Substitutions in a minibinder against a Paenibacillus protein

The target was an RNA polymerase alpha subunit C-terminal domain-containing protein from Paenibacillus, possibly just one domain of it.

Target sequence: MNTIATRRVPLKQFIPVVAEECRKLDLYCLLSLAREDDYRPLLLKIVHTLHSSGYQSLGDVLDMNEIQLNKIKGMGDKSRQSLLDLLERASRRTDILLRSPYGISENHKAQPN

Starting binder sequence: NPPITPEERRRLMSKMFPLLDEYYELVDKVGEERAKPYDEKLAEEQVNPPPGQPSAEFYERQIASIKAFIELLKQ

Structure prediction before any mutation:
């Protein structure tokens, strides 16, 4: 058994650094990183599922760990790998993210409790 | 189409997200192959929205499409 200790490590530790200014972007901005060879319905489902679960910004997802991901229905190995691939692209393509039409995530005032 | 306010976007997203949840639960039951044309249509529209923040009309169109696809998958 080679590694169990990584379950509490945030996703951002497994990818190159994503620019700090991108952390406030709406998670849907990741869809702008889709390529022609991607299966885009999978990308939409991943982004929607995380966003609907309360992880509404890129920063929210970068700060997730495996324990939090395990609580999300449908987040199997293929989805997790596709997510990590998107986050890695996000580290390389700040220009695309900042021009994405979804813009900055909504703040905590979006839904009064 | 003018950009929507954050409040209007939140309102429309609060309508859209439960419908997308219902849609994906139904896809789990009927299978991805049957849902494929609807999955592809939804993804295309969300990946290539108009420049700027999406308009209210965009969200309303997505809501209508999701509702229609839910009904089609129930047949």
């Amino acid at each position: 058994m080679n590694t169990i200790a990584t379950r509490r490590v945030p996703l951002k530790q497994f990818i190159p650094v994503v620019a700090e200014e991108c952390r406030k972007l709406d998670l849907y901005c990741l869809l702008s990183l889709a390529r022609e060879d991607d299966y885009r319905p999978l990308l939409l489902k991943i982004v929607h599922t995380l966003h609907s679960s309360g992880y509404q910004s890129l920063g929210d997802v970068l700060d997730m760990n495996e324990i939090q991901l395990n609580k999300i229905k449908g987040m199997g190995d293929k989805s997790r790998q596709s997510l990590l691939d998107l986050l890695e692209r996000a580290s390389r393509r700040t220009d695309i993210l900042l021009r994405s039409p979804y813009g900055i995530s909504e703040n905590h005032k979006a839904q009064p409790n | 189409n003018p950009p929507i306010t954050p409040e209007e976007r939140r309102r429309l997203m609060s309508k859209m997200f439960p419908l997308l949840d219902e849609y994906y639960e139904l896809v789990d039951k009927v299978g991805e192959e049957r849902a494929k044309p609807y999955d592809e249509k939804l993804a295309e529209e969300q990946v290539n929205p108009p420049p700027g923040q999406p308009s209210a009309e965009f969200y309303e169109r997505q809501i209508a499409s999701i509702k229609a696809f839910i009904e089609l998958l129930k047949q």

All structures and changes in binding described here were computed, and none was measured.

1. The first mutant was p.Tyr24Asp, in binder helix 1, where the tyrosine lay against target Lys45 and His48. Predicted affinity fell relative to the starting design, which remained the incumbent. The mutant could not be placed reliably on the target. Aspartate might complement a lysine, but it probably could not replace the ring's broad surface.

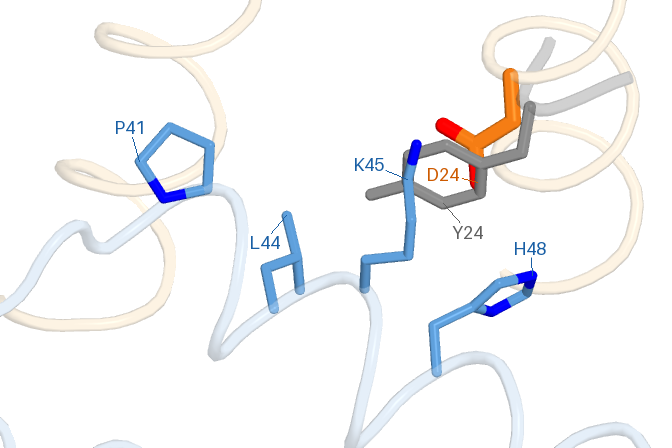
The p.Tyr24Asp site near target Lys45 and His48, with the old side chain gray, the new one orange and target residues blue. The close-ups each come from a single predicted structure, whose polar contacts are dashed; some don't hold up in repeat predictions, and the text doesn't count them.

2. In binder helix 2, p.Ala43Met replaced a methyl group nestled against target Arg40, Pro41 and Leu44. By the model, this mutant was far less likely to bind. No dependable arrangement of the complex emerged, suggesting that the target helix left too little room for methionine.

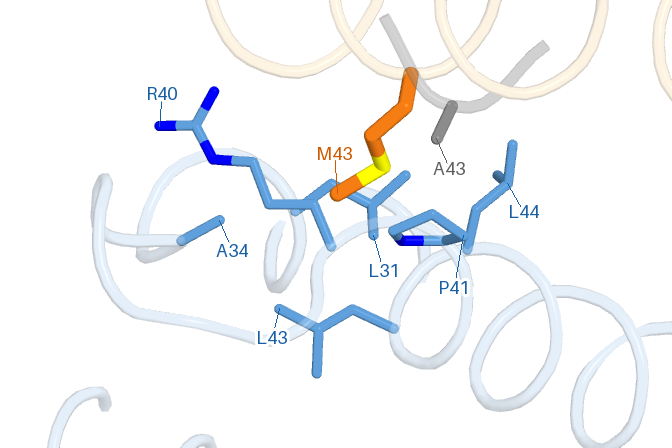
Substitution p.Ala43Met among target Leu31, Arg40, Pro41 and Leu44.

3. The substitution p.Pro49Lys changed a binder loop residue that grazed target Pro101 and Tyr102. Predicted affinity decreased. Lysine kept only a faint contact with Pro101, and losing proline's backbone restraint may have loosened the loop.

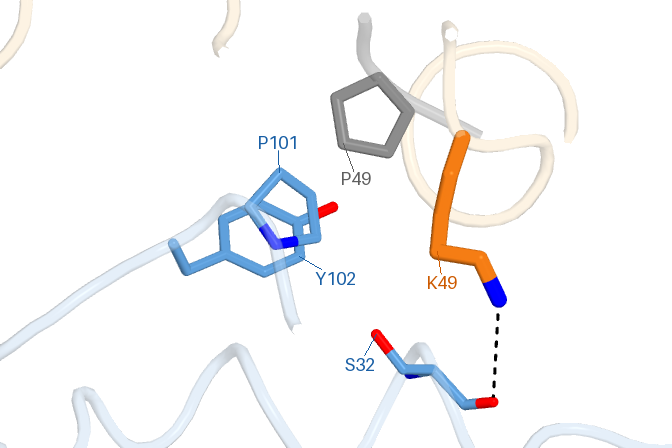
Substitution p.Pro49Lys with target Ser32, Pro101 and Tyr102.

4. Leu42 in binder helix 2, changed by p.Leu42Lys, had only brushed target Leu44. The mutant was markedly inferior by the score, and its binding position was uncertain. So light a contact hardly explained the loss, though a new positive charge may have been unwelcome near a target helix bearing Arg40 and Lys45.

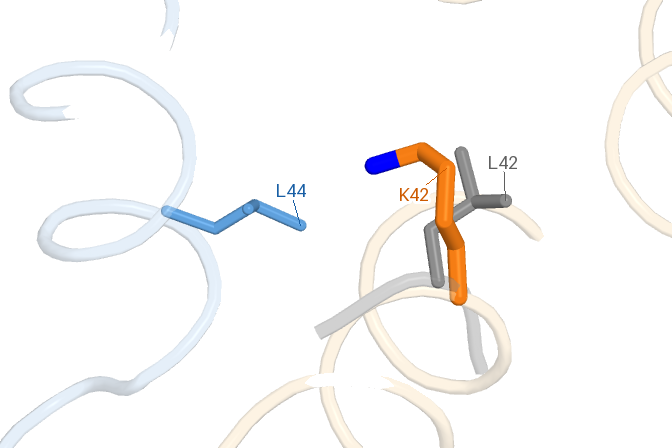
Substitution p.Leu42Lys beside target Leu44.

5. With p.Tyr24Glu, glutamate replaced the binder ring resting on target Lys45 and His48. Predicted affinity fell sharply, and the model settled on no trustworthy complex. Reaching farther than aspartate did not help, which suggested that the site valued aromatic packing over an opposing charge.

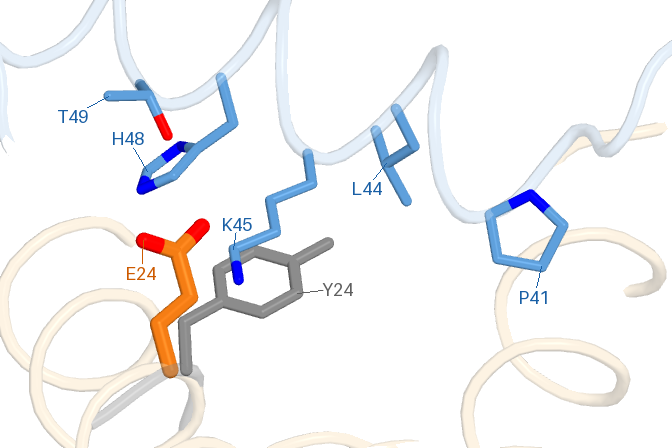
Substitution p.Tyr24Glu laid onto the earlier design's pose, near target Lys45, His48 and Thr49.

6. Next, p.Ala43Leu put leucine where the binder's alanine met target Arg40, Pro41 and Leu44. The model judged it less likely to bind than the incumbent and could not position it with confidence. Leucine suits helices well, so bulk was the likelier problem.

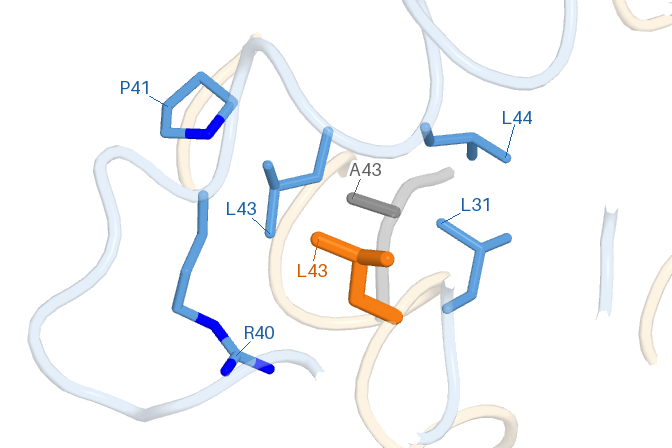
Substitution p.Ala43Leu with target Leu31, Arg40, Pro41 and Leu44.

7. The mutant p.Ala43Val brought a shorter, branched side chain to the same contact with target Arg40, Pro41 and Leu44. A large decrease in predicted affinity followed, again without a reliable complex. Even valine seemed too big, and its weaker helix preference may have added to the cost.

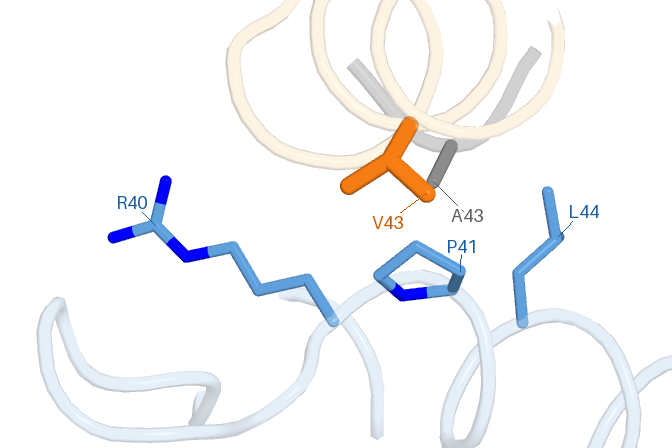
Substitution p.Ala43Val facing target Arg40, Pro41 and Leu44.

8. In binder helix 3, p.Phe58Tyr added a hydroxyl to a ring in marginal contact with target Tyr102. Predicted affinity was essentially unchanged, and the incumbent stayed. Tyrosine made the same light contact, its hydroxyl apparently finding nothing useful to do.

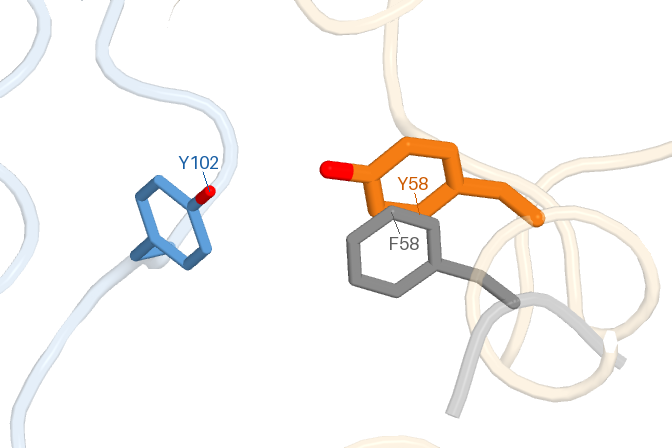
Substitution p.Phe58Tyr beside target Tyr102.

9. With p.Ala43Asp, an acidic side chain replaced the binder methyl tucked against target Arg40, Pro41 and Leu44. By the score, the result was far inferior. No convincing bound arrangement was found. Crowding and partial burial of a charge plausibly outweighed any attraction to Arg40.

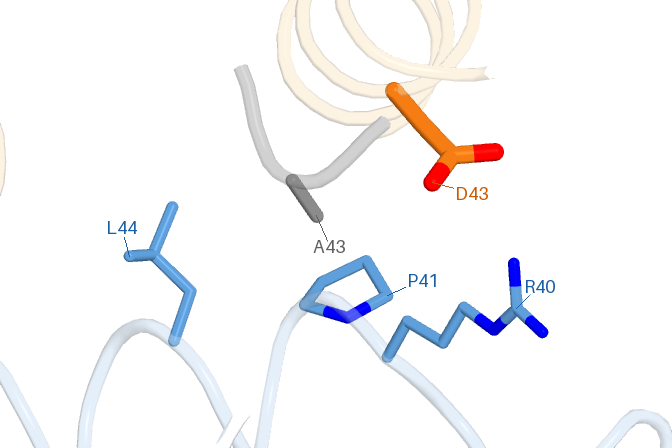
Substitution p.Ala43Asp laid onto the earlier design's pose, with target Arg40, Pro41 and Leu44.

10. The binder loop substitution p.Pro54Val replaced a proline that leaned on target Pro101. Predicted affinity rose substantially, and this mutant became the incumbent. Val54 lay against target Pro101 and Tyr102 and formed a backbone-to-backbone hydrogen bond with Pro101, while binder Val47 gained contact with target Ala34. Proline has no backbone NH, so valine probably helped by supplying that donor while keeping a nonpolar surface against the target loop.

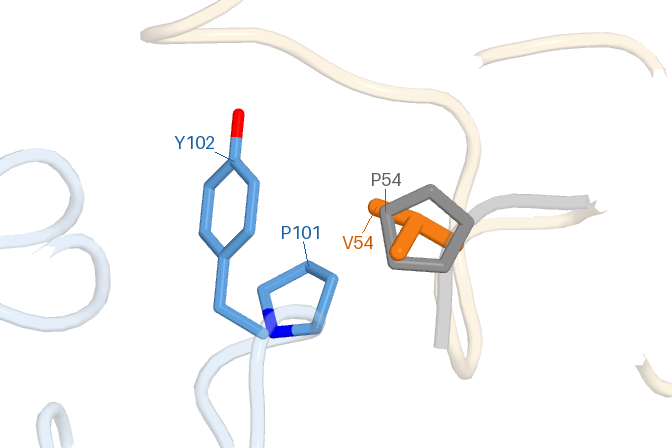
Substitution p.Pro54Val with target Pro101 and Tyr102.

11. On the Val54 background, p.Leu20Gln altered a residue of binder helix 1 that sat against target His48. Predicted affinity increased, making the double mutant the incumbent. Gln20 still met His48. Elsewhere, binder Arg9 gained contact with target Gly103, and binder Met13 with target Asp26 and Tyr102. Binder Phe17 and Asp39 lost their contacts with target His48 and Pro41, respectively, and binder Asp21 lost its hydrogen bond to target Ser52. An amide may have suited the polar histidine better, but the wider rearrangement left the cause unclear.

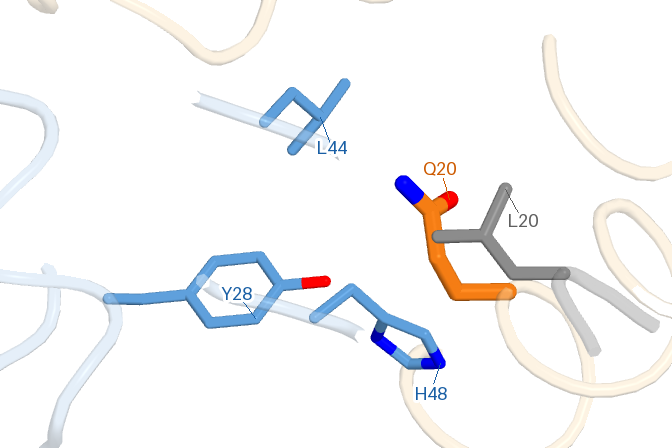
Substitution p.Leu20Gln near target Tyr28, Leu44 and His48.

12. The substitution p.Leu42Ala trimmed the binder leucine that skimmed target Leu44. By the model, binding was about as likely as before, so leucine was retained. Alanine still grazed Leu44, implying that the earlier lysine had suffered from what it introduced more than from the loss of leucine.

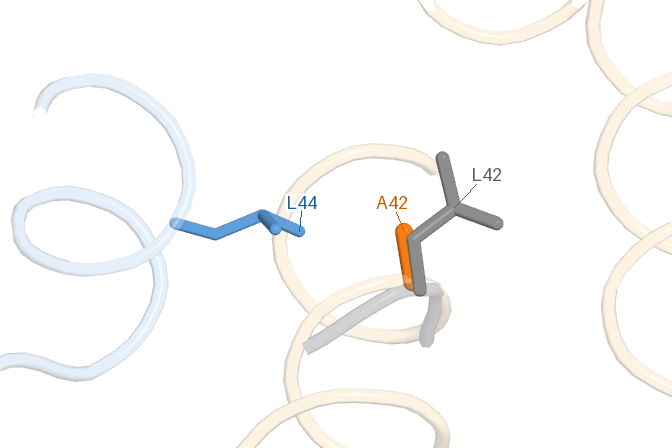
Substitution p.Leu42Ala beside target Leu44.

13. In the binder loop, p.Gly52Glu added a side chain to a residue whose backbone hydrogen-bonded to that of target Arg99. Predicted affinity held about level, and the incumbent stood. Glu52 preserved the bond and also rested against Arg99, but binder Gln62 lost its hydrogen bond to target Tyr102. Gain and loss may have cancelled.

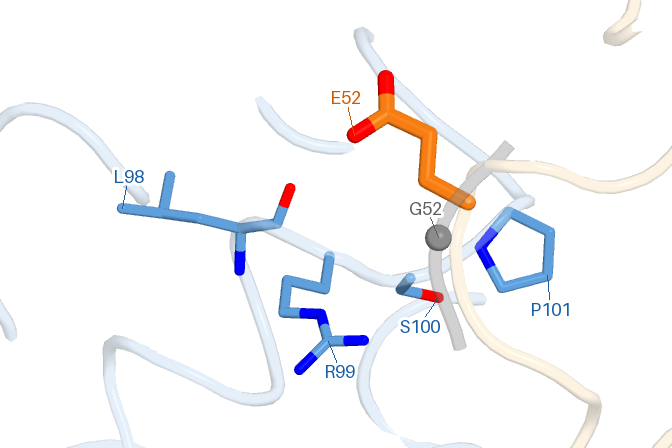
Substitution p.Gly52Glu along target Leu98, Arg99, Ser100 and Pro101.

14. The charge reversal p.Glu45Arg affected a residue of binder helix 2 that scarcely reached target Tyr102. It was comparable to the incumbent by the score and was not kept. Arginine remained just as peripheral, which probably explained the tolerance. Binder Phe17 regained target His48, binder Asp21 bonded again to target Ser52, and binder Glu40 met target Pro41. In exchange, binder Gln46, Asn48 and Gln62 lost their respective interactions with target Leu44, Arg40 and Tyr102.

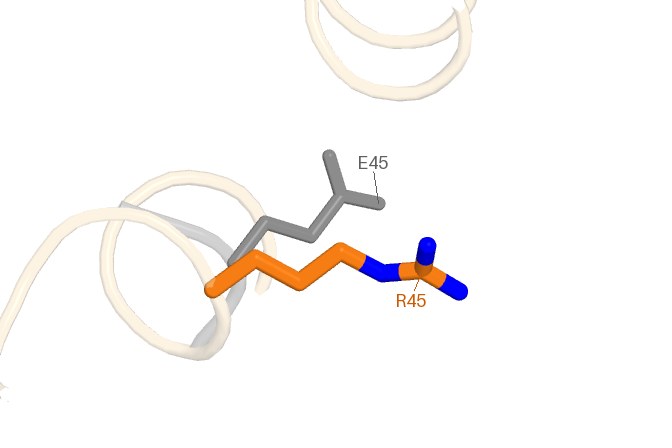
Substitution p.Glu45Arg, with no target residue close enough to be drawn.

15. With p.Leu42Ile, the binder side chain at the fringe of target Leu44 was swapped for its isomer. Predicted affinity hardly moved, leaving the incumbent in place. Isoleucine kept the glancing contact, although binder Asn48 lost touch with target Arg40. As with alanine, the shape of an uncharged side chain seemed to matter little here.

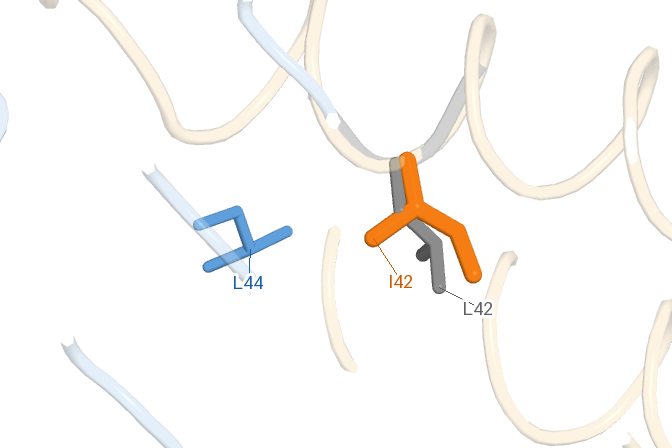
Substitution p.Leu42Ile beside target Leu44.

16. In binder helix 3, p.Gln62Phe replaced an amide that hydrogen-bonded to target Tyr102. Predicted affinity decreased steeply. Phe62 made no lasting target contact, and binder Arg9, Asn48 and Pro49 lost their respective contacts with target Gly103, Arg40 and Tyr102. Arg9 also came near the like charge of target Lys109. Mutants 13 and 14 had lost the same hydrogen bond without a net penalty, so the bulky ring may have done further harm by disturbing the binder loop.

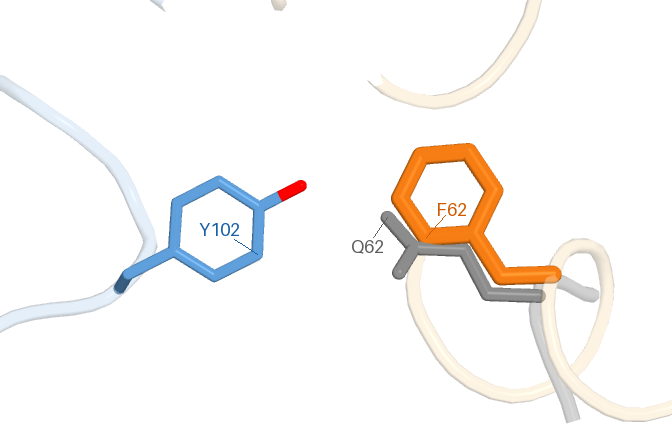
Substitution p.Gln62Phe near target Tyr102.

The best design overall carried p.Leu20Gln and p.Pro54Val. It was far superior to the start by the score, and its interface was predicted with confidence.

Final binder sequence: NPPITPEERRRLMSKMFPLQDEYYELVDKVGEERAKPYDEKLAEEQVNPPPGQVSAEFYERQIASIKAFIELLKQ

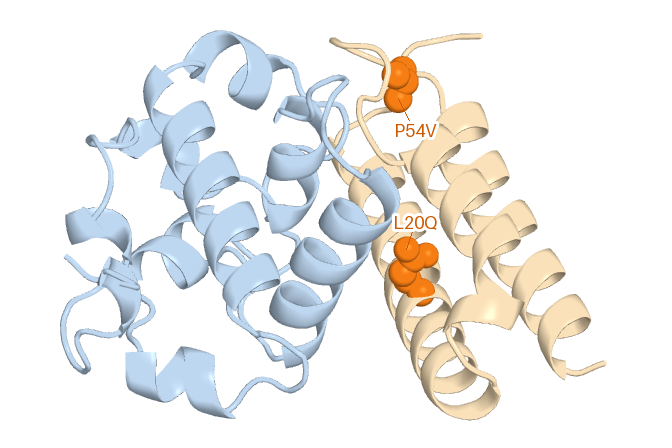
The whole final complex, with the target pale blue, the binder pale orange and the Gln20 and Val54 side chains as orange spheres.

For this target, the predictions favored a binder loop fitted closely to target Arg99 through Tyr102. Valine at binder position 54 gave the largest gain, although the final model showed only its packing against Pro101. Binder Pro49, Pro51 and Phe58 added ring surfaces there, with tyrosine tolerated at 58, while binder Gln46, Gly52, Tyr59 and Gln62 supplied hydrogen bonds.

Along the target helix from Arg40 to His48, the predictions favored a tiny alanine at binder position 43, the tyrosine ring at 24, and glutamine over leucine at 20. Binder Met13, Met16 and Phe17 covered the patch around target Asp26 and Tyr28, and binder Val47 and Asn48 met target Arg40, though none of these was varied. The model tolerated alanine or isoleucine at binder position 42, arginine at 45 and glutamate at 52. It argued against larger residues at 43, acids at 24, lysine at 42 or 49, and phenylalanine at 62.